Mutating a minibinder against a Vibrionaceae DUF1499 protein

A phenylalanine in a loop, a few residues past a tyrosine, is the most distinctive feature of this site on the DUF1499 domain-containing protein from Vibrionaceae. The binder was a helical miniprotein of 79 residues.

Target sequence: MNKSLIALLSGAALLVMQGCAQGDGTVNDKSRTPCGDKPNCVSSIDPREEYAVAPFVLVSDEVSMPRLVDAVLTLPGARVGTQEPGYARIEFVSSIMRFVDDVELRIDGENLIVRSESRVGYSDFGVNRKRVEALRTLLQEKGFIQ

Starting binder sequence: GEAERKRKMHAAIKELKAEIAANLNPEKKKDFLRQLNGLQAEHGEEGDEELSDELLRYVEATPELAPLFESPAFKELVQ

Predicted structure:
């Protein structure tokens, strides 16, 4: 009897297992990814001017993610989605229509990478940029960034 | 300056709210107005800026409101 038929059954089992995998890190962690093409995203690492925001420079290595997140949570509609030692995703839920925008923070040496993106719709009508600039003002006032 | 920009924004918001409400069914209209009143009570004058952003996103996301893209109030808020 030919042993080749047994190998085909093993291959099919692996394909089934691959189809069930869903990595939450690949969906939620876009901090090091430029924005897409919709006018509903801004990022400190995107080189294109319509998506770019100025760098966030930490005042020292003593500024921790928990302190940054505590400050962000004082902004309207903010709630923690994910928080790790050097990374956080904060969800911003709008008051009326409950649109969700995701703000991602990542400590990268002396810099804080910041990305803000809407989940739905085409245009955010400048909401994500306004939020990031409000966040910049807040973190500067608290002495966390330059 | 800023005082005139705020007056123009407030007027445009007021007109756009009326146009949105006129195009909603009674149940959606009641829920919509209740939420807007809560926003303005909670945020005062700063709530007008957040309200304009939400109104623009709401119109864009709501197909039956597509004719409002041509309204003077919508165009005023987008500029």
């Amino acid at each position: 009897m030919n042993k080749s038929l047994i190998a085909l059954l093993s291959g099919a089992a692996l394909l089934v297992m691959q189809g069930c995998a869903q990595g939450d890190g690949t969906v939620n962690d876009k901090s090091r990814t430029p924005c897409g093409d919709k006018p509903n995203c801004v990022s400190s690492i995107d080189p294109r001017e319509e998506y770019a925001v100025a760098p966030f420079v930490l005042v020292s290595d003593e500024v921790s993610m928990p302190r940054l997140v505590d400050a962000v949570l004082t902004l309207p509609g903010a709630r923690v989605g994910t928080q790790e030692p050097g990374y956080a995703r904060i969800e911003f839920v709008s008051s009326i229509m409950r649109f969700v925008d995701d703000v991602e923070l990542r400590i990268d040496g002396e810099n804080l990478i910041v990305r803000s993106e809407s989940r739905v719709g085409y245009s955010d009508f400048g909401v994500n940029r306004k939020r990031v600039e409000a966040l910049r003002t807040l973190l500067q006032e608290k002495g966390f960034i330059q | 300056g800023e005082a005139e920009r705020k007056r123009k924004m407030h007027a445009a918001i007021k007109e756009l709210k009326a146009e949105i409400a006129a195009n909603l069914n009674p149940e959606k209209k009641k829920d919509f107005l209740r939420q807007l009143n809560g926003l303005q009570a909670e945020h005062g004058e700063e709530g007008d800026e957040e309200l304009s952003d939400e109104l623009l996103r709401y119109v864009e996301a709501t197909p039956e409101l597509a004719p409002l893209f041509e309204s003077p109030a919508f165009k005023e808020l987008v500029q």

Every structure and binding outcome described here was computed, not measured. Each mutant was compared with the parent, meaning the best design up to that point, and all mutations were in the binder.

L51M changed a leucine in helix 3, whose contacts were unknown because the starting design could not be placed reliably on the target. The mutation was predicted to be neutral and was not kept. The mutant had no dependable binding mode either, leaving nothing structural to interpret.

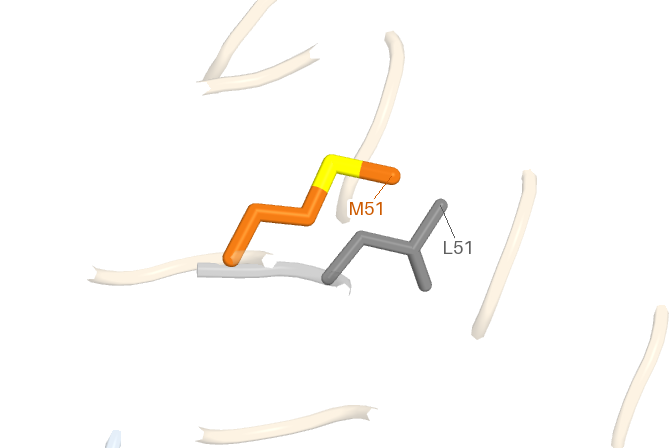
L51M, with the old binder laid onto the new pose, the old side chain gray and the new one orange; target residues, blue in close-ups, are too distant to appear here. Dashes in these pictures mark polar contacts in a single prediction; some don't hold up in repeat predictions, and the text doesn't count them.

L39F replaced a helix 2 leucine, again with no assignable contacts. Computed binding went up sharply, and this mutant became the parent. The complex now had a well-defined arrangement, with F39 resting against target S95 and I96. The larger, flatter side chain probably gave this loop enough nonpolar surface to settle against.

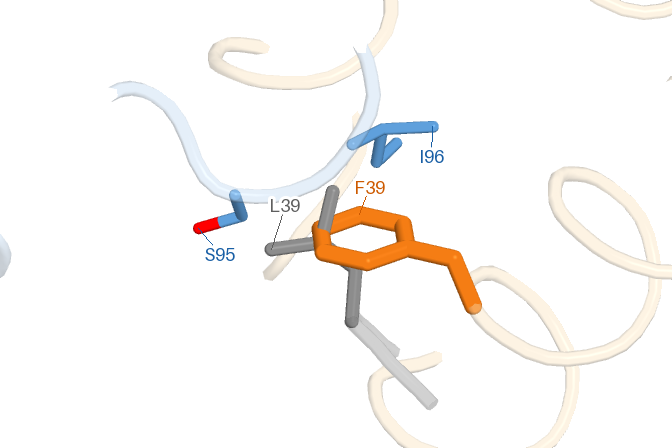
L39F beside target S95 and I96.

L56V shortened a helix 3 residue that lay against target F125. The calculation showed no real preference, so leucine stayed. Valine still reached F125, suggesting that a smaller aliphatic group was sufficient. Elsewhere, binder E60 traded packing against target S123 for G121, and binder E49 lost its salt bridge to target K130.

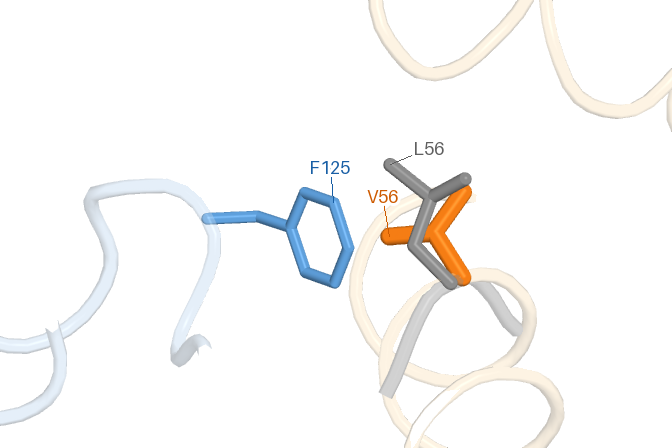
L56V with target F125.

E54N altered a helix 3 glutamate that hydrogen-bonded to target S94 and the backbone of S95 and I96, while touching S94, I96 and M97. It was predicted to be deleterious. N54 only grazed target S94 and V127, and the binder shifted, making some new contacts but separating its F39 from target I96. A carboxylate is a good acceptor for a loop's backbone NH groups, and the shorter, neutral amide apparently could not substitute.

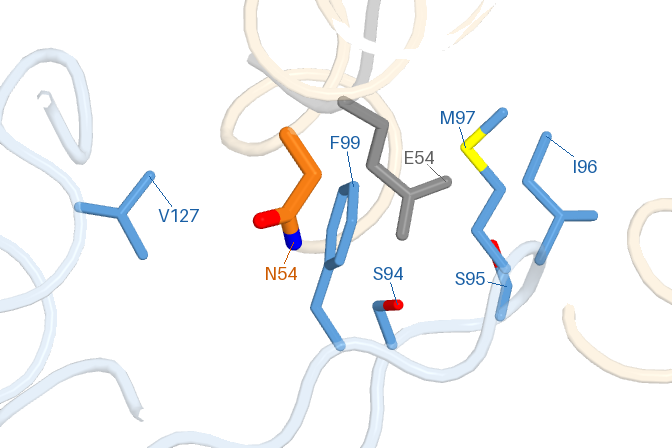
E54N among target S94, S95, I96, M97, F99 and V127.

E49I put isoleucine in place of the helix 3 glutamate that paired with target K130. The calculation strongly disfavored it, and the binder no longer had a reliable placement. The missing salt bridge is an incomplete explanation, since L56V had lost it without penalty. A hydrophobic, beta-branched residue may have suited this part of the helix poorly.

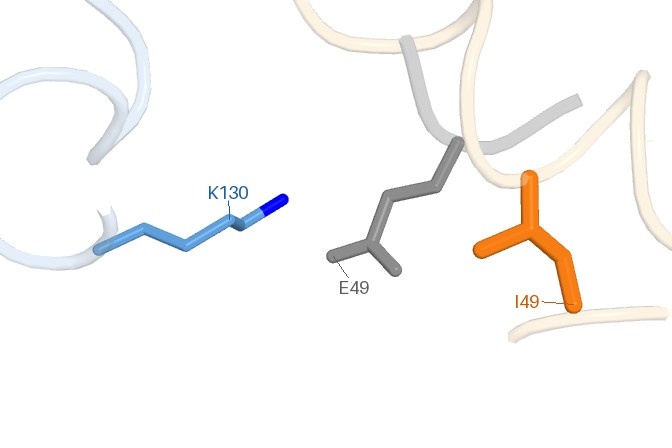
E49I near target K130.

V78Y enlarged a helix 5 residue in contact with target F125. Computed binding was essentially unchanged, and valine was retained. Tyrosine also met F125, so this position seemed to have room to spare. Binder L51 picked up target I96, while the contacts from binder E49 and E60 to target K130 and S123, respectively, were reduced by the loss of a salt bridge and of packing.

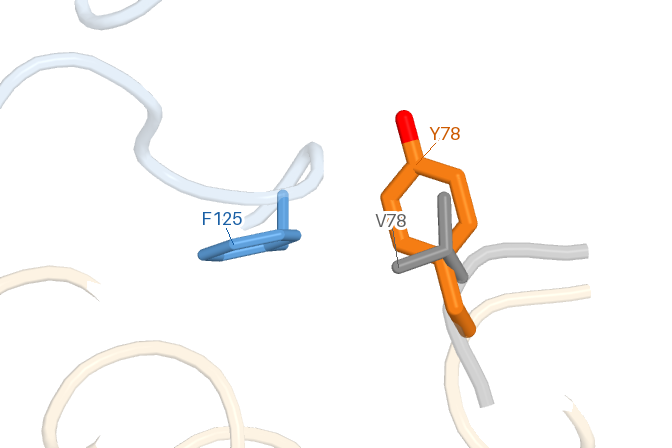
V78Y with target F125.

R57Q changed a helix 3 arginine that lay against target F99, D124 and F125, formed a salt bridge with D101 and hydrogen-bonded to S118. This was predicted to destabilize the complex severely, and no trustworthy binding mode remained. Glutamine can still form hydrogen bonds, but it probably lacked the reach and charge to engage D101 and S118.

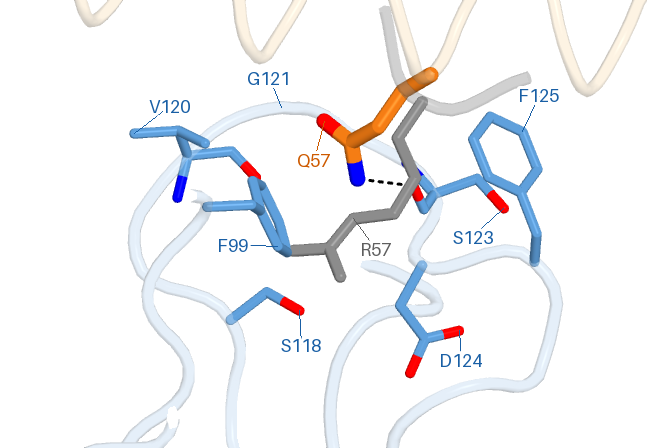
R57Q with target residues including F99, S118, D124 and F125.

R57Y offered an aromatic ring to the same target residues that surrounded the arginine. Computed binding went down. Y57 touched target F99, D101, D124 and V127 and hydrogen-bonded to D101 and S118, but the binder sat differently. Tyrosine seemed long enough to find the polar partners, though it could not supply the salt bridge and no longer met F125.

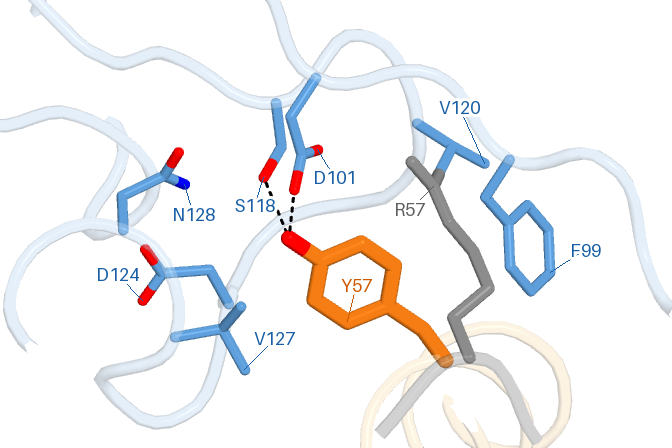
R57Y, with the old binder laid onto the new pose, near target residues including F99, D101, S118, D124 and V127.

L56F made the leucine next to target F125 aromatic. The mutation was disfavored by the calculation. F56 kept the F125 contact, and the changes elsewhere matched those in the neutral V78Y mutant, so the contacts did not explain the loss. A rigid ring may simply have fitted less comfortably than leucine or valine.

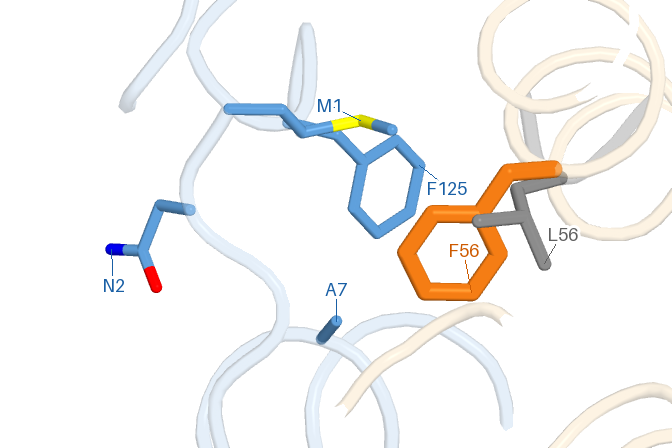
L56F, with the old binder laid onto the new pose, alongside target F125, M1, N2 and A7.

R57N placed a short amide where arginine had reached past target F99 and F125 to D101 and S118. It was predicted to be highly deleterious. As with glutamine, the binder could not be positioned with confidence, consistent with a need for both length and positive charge.

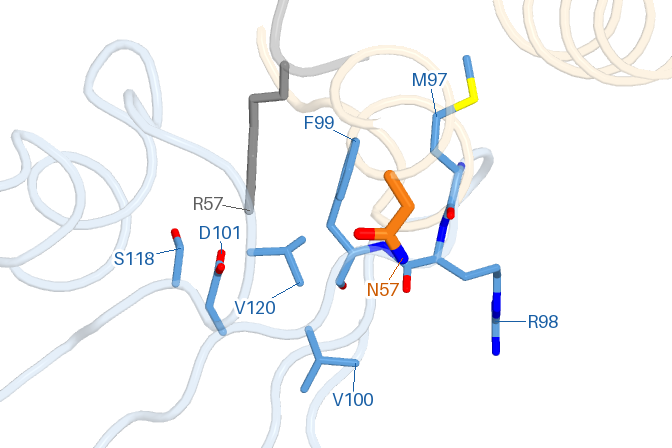
R57N, laid onto the earlier design's pose, with target residues including M97, F99, D101 and S118.

Q35K added a positive charge in helix 2, where glutamine had only brushed target I96. The calculation strongly favored it, making Q35K/L39F the parent. Lysine made equally little contact with I96, while binder A61 gained target F99 and binder E49 lost its salt bridge to K130. These small changes did not account for so large an effect. One possibility is that lysine helped offset the binder's acidic helix 3 and steadied the fold.

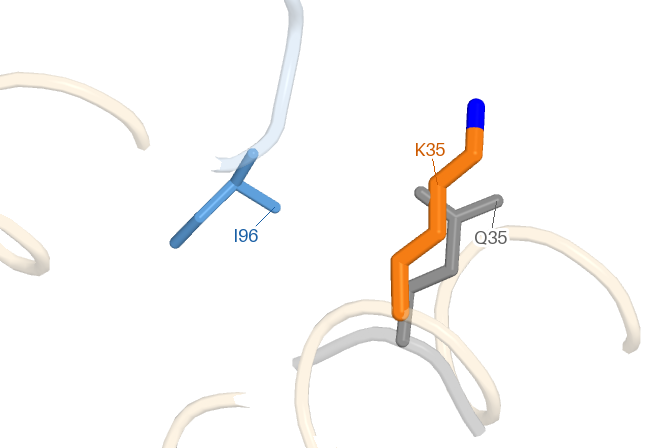
Q35K near target I96.

E54D removed a methylene from the glutamate that, in this parent, hydrogen-bonded to target S94 and the backbone of S95, I96 and M97. Computed binding fell steeply. Aspartate retained most of those bonds and leaned on I96 and M97, but lost the bond to the S95 backbone and the packing against S94. Since the charge was unchanged, reach and geometry were the likely problem.

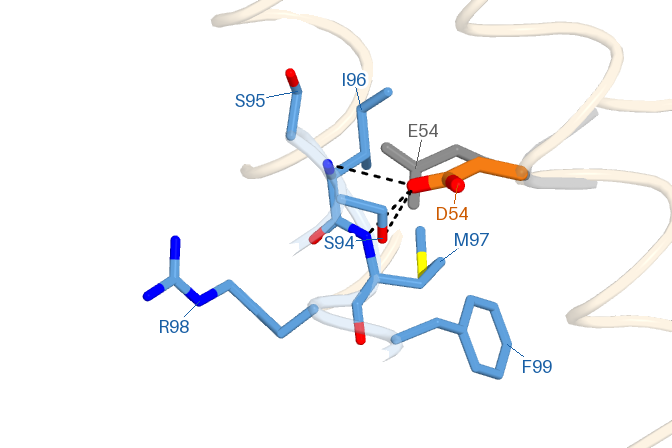
E54D beside the target stretch from S94 to F99.

Y58D exchanged a helix 3 tyrosine resting on target M97 for a small acid. A large destabilization of the complex was predicted, with no credible placement for the binder. Methionine sits well against aromatic rings, and aspartate presumably removed that cover while bringing a charge close to a nonpolar patch.

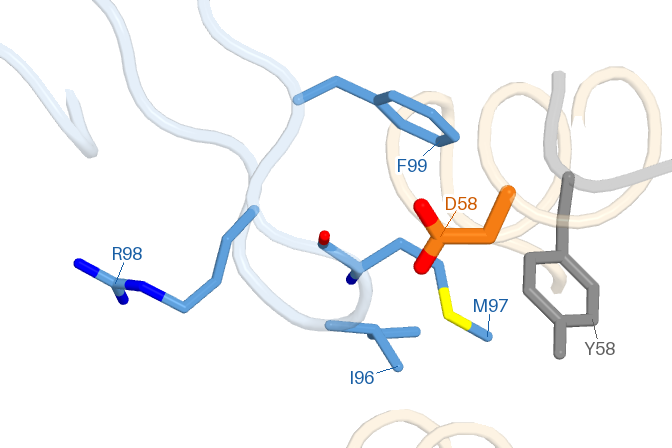
Y58D, laid onto the earlier design's pose, with target I96, M97, R98 and F99.

D53Y replaced a helix 3 aspartate that touched target V127 and formed a salt bridge with K130. The predicted effect was neutral, so the parent stood. Y53 spread across target F125, V127 and K130, and binder E49 resumed its pairing with K130. The added packing and the substitute salt bridge plausibly made up for the lost interaction.

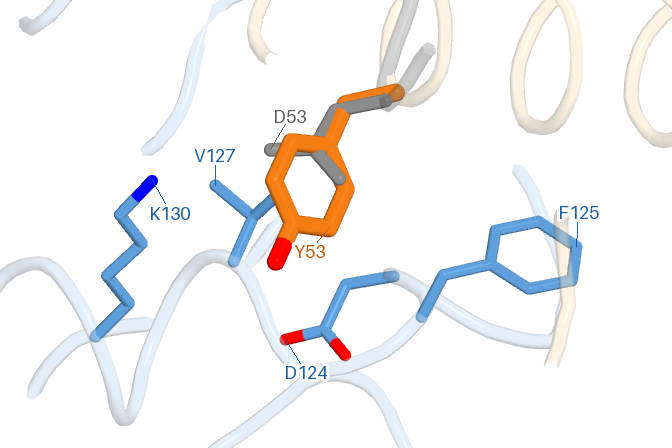
D53Y with target D124, F125, V127 and K130.

E60D shortened a helix 3 glutamate that hydrogen-bonded to the backbone of target Y122 and S123 and lay against Y122, S123 and F125. It was predicted to be beneficial and was carried forward, giving the parent Q35K/L39F/E60D. Aspartate preserved the backbone bonds and the packing with Y122 and F125, although packing with S123 lapsed, as did that of binder E54 with target S94. No new contact explained the gain, but a less flexible side chain may have made the same bonds at a lower entropic cost.

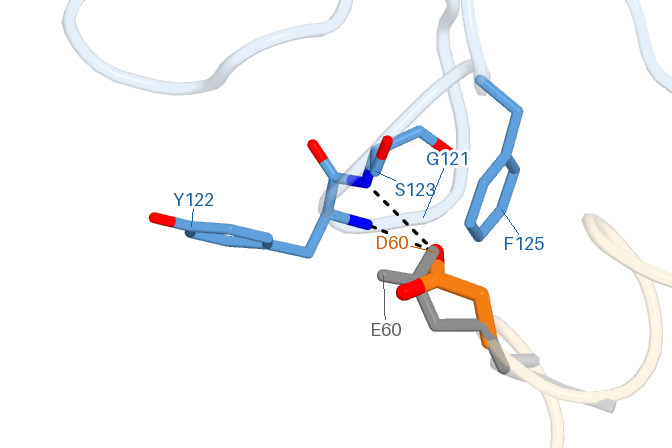
E60D beside target G121, Y122, S123 and F125.

L56W introduced tryptophan where leucine met target F125. Computed binding dropped a long way. W56 touched target D124, F125 and V127, but binder D53 lost both V127 and its salt bridge to K130, and binder F39 came away from target S95. The indole probably won its extra contacts by crowding the surrounding interface.

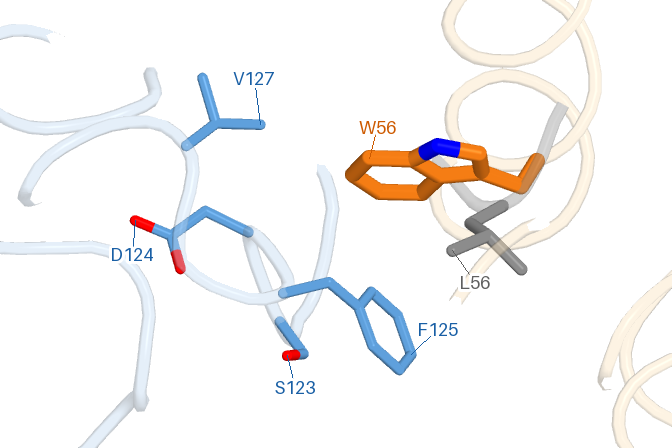
L56W with target S123, D124, F125 and V127.

L56H swapped the same leucine, still against target F125, for a small polar ring. The calculation heavily disfavored it. Histidine remained in contact with F125 and nothing changed elsewhere, so the contacts offered no explanation. Partly burying its ring nitrogens without hydrogen-bond partners was a plausible cost.

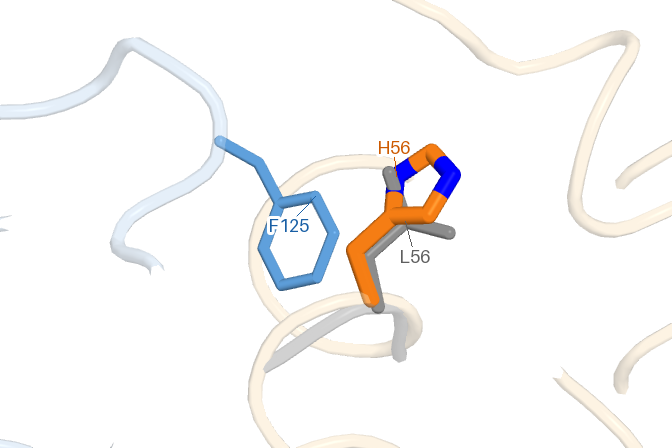
L56H with target F125.

R57E reversed the charge of the arginine, which in this parent touched target F99 and F125, bonded to D101 and S118, and sat near the like-charged R131. The mutation was predicted to be severely deleterious, and a defined binding mode was lost. Any attraction to R131 was probably outweighed by the shorter reach and by repulsion from D101.

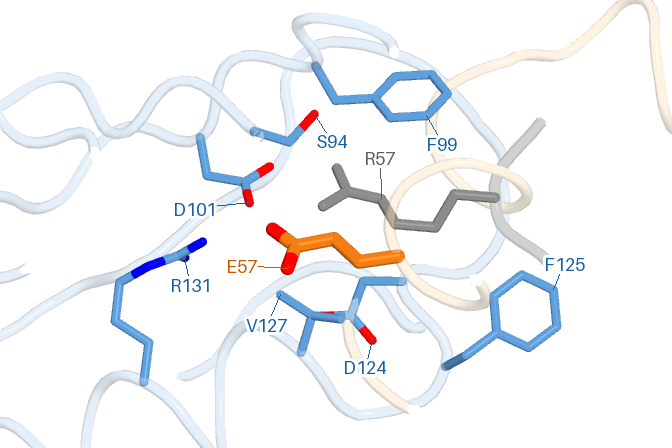
R57E, laid onto the earlier design's pose, with target residues including F99, D101, F125 and R131.

E54R reversed the charge of the glutamate that held target S94 and the backbone from S95 to M97. Computed binding went down drastically, leaving the binder without a convincing position. Arginine donates hydrogen bonds where this loop seemed to need an acceptor, and its bulk may have added to the mismatch.

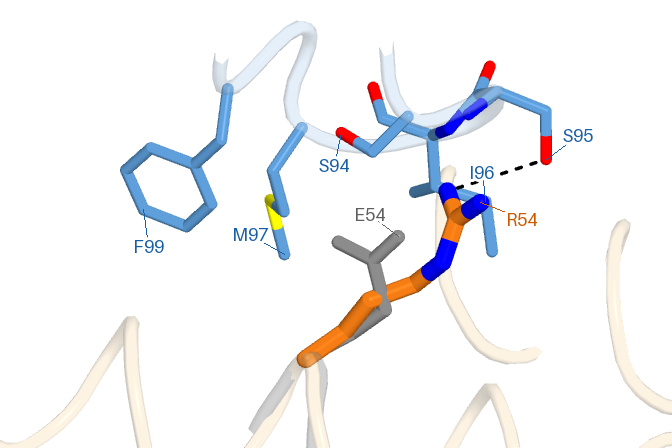
E54R near target S94, S95, I96, M97 and F99.

The best design overall was Q35K/L39F/E60D, which had a confidently modelled interface and far better predicted binding than the start.

Final binder sequence: GEAERKRKMHAAIKELKAEIAANLNPEKKKDFLRKLNGFQAEHGEEGDEELSDELLRYVDATPELAPLFESPAFKELVQ

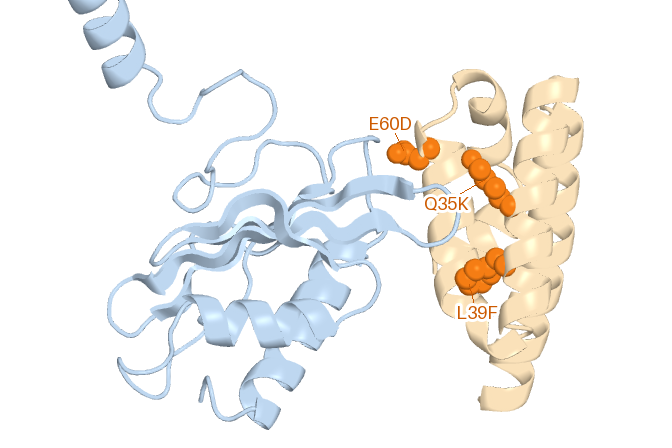
The whole final complex, with the target pale blue, the binder pale orange and the side chains that differ from the start as orange spheres.

Taken together, the predictions favored a binder whose helix 3 spanned two target loops with closely fitted polar side chains. Binder position 54 needed glutamate to grip target S94 and the backbone from S95 to M97. Position 57 needed arginine to lie against target F99 and F125 and reach D101 and S118. At position 60, aspartate was preferred to glutamate for the backbone of target Y122 and S123. The same shortening of an acid thus helped at one loop and hurt at the other.

Around these anchors, the calculations favored aromatic cover for target S95, I96 and M97, supplied by binder F39 and Y58, and a compact aliphatic residue, leucine or valine, at binder position 56 against target F125. They also preferred lysine to glutamine at binder position 35 and glutamate to isoleucine at 49, for reasons the contacts left unclear. Binder positions 53 and 78 tolerated tyrosine without benefit. The changes to avoid, by these predictions, were rings at 56, an acid in place of the ring at 58, and shorter, uncharged or oppositely charged side chains at 54 and 57.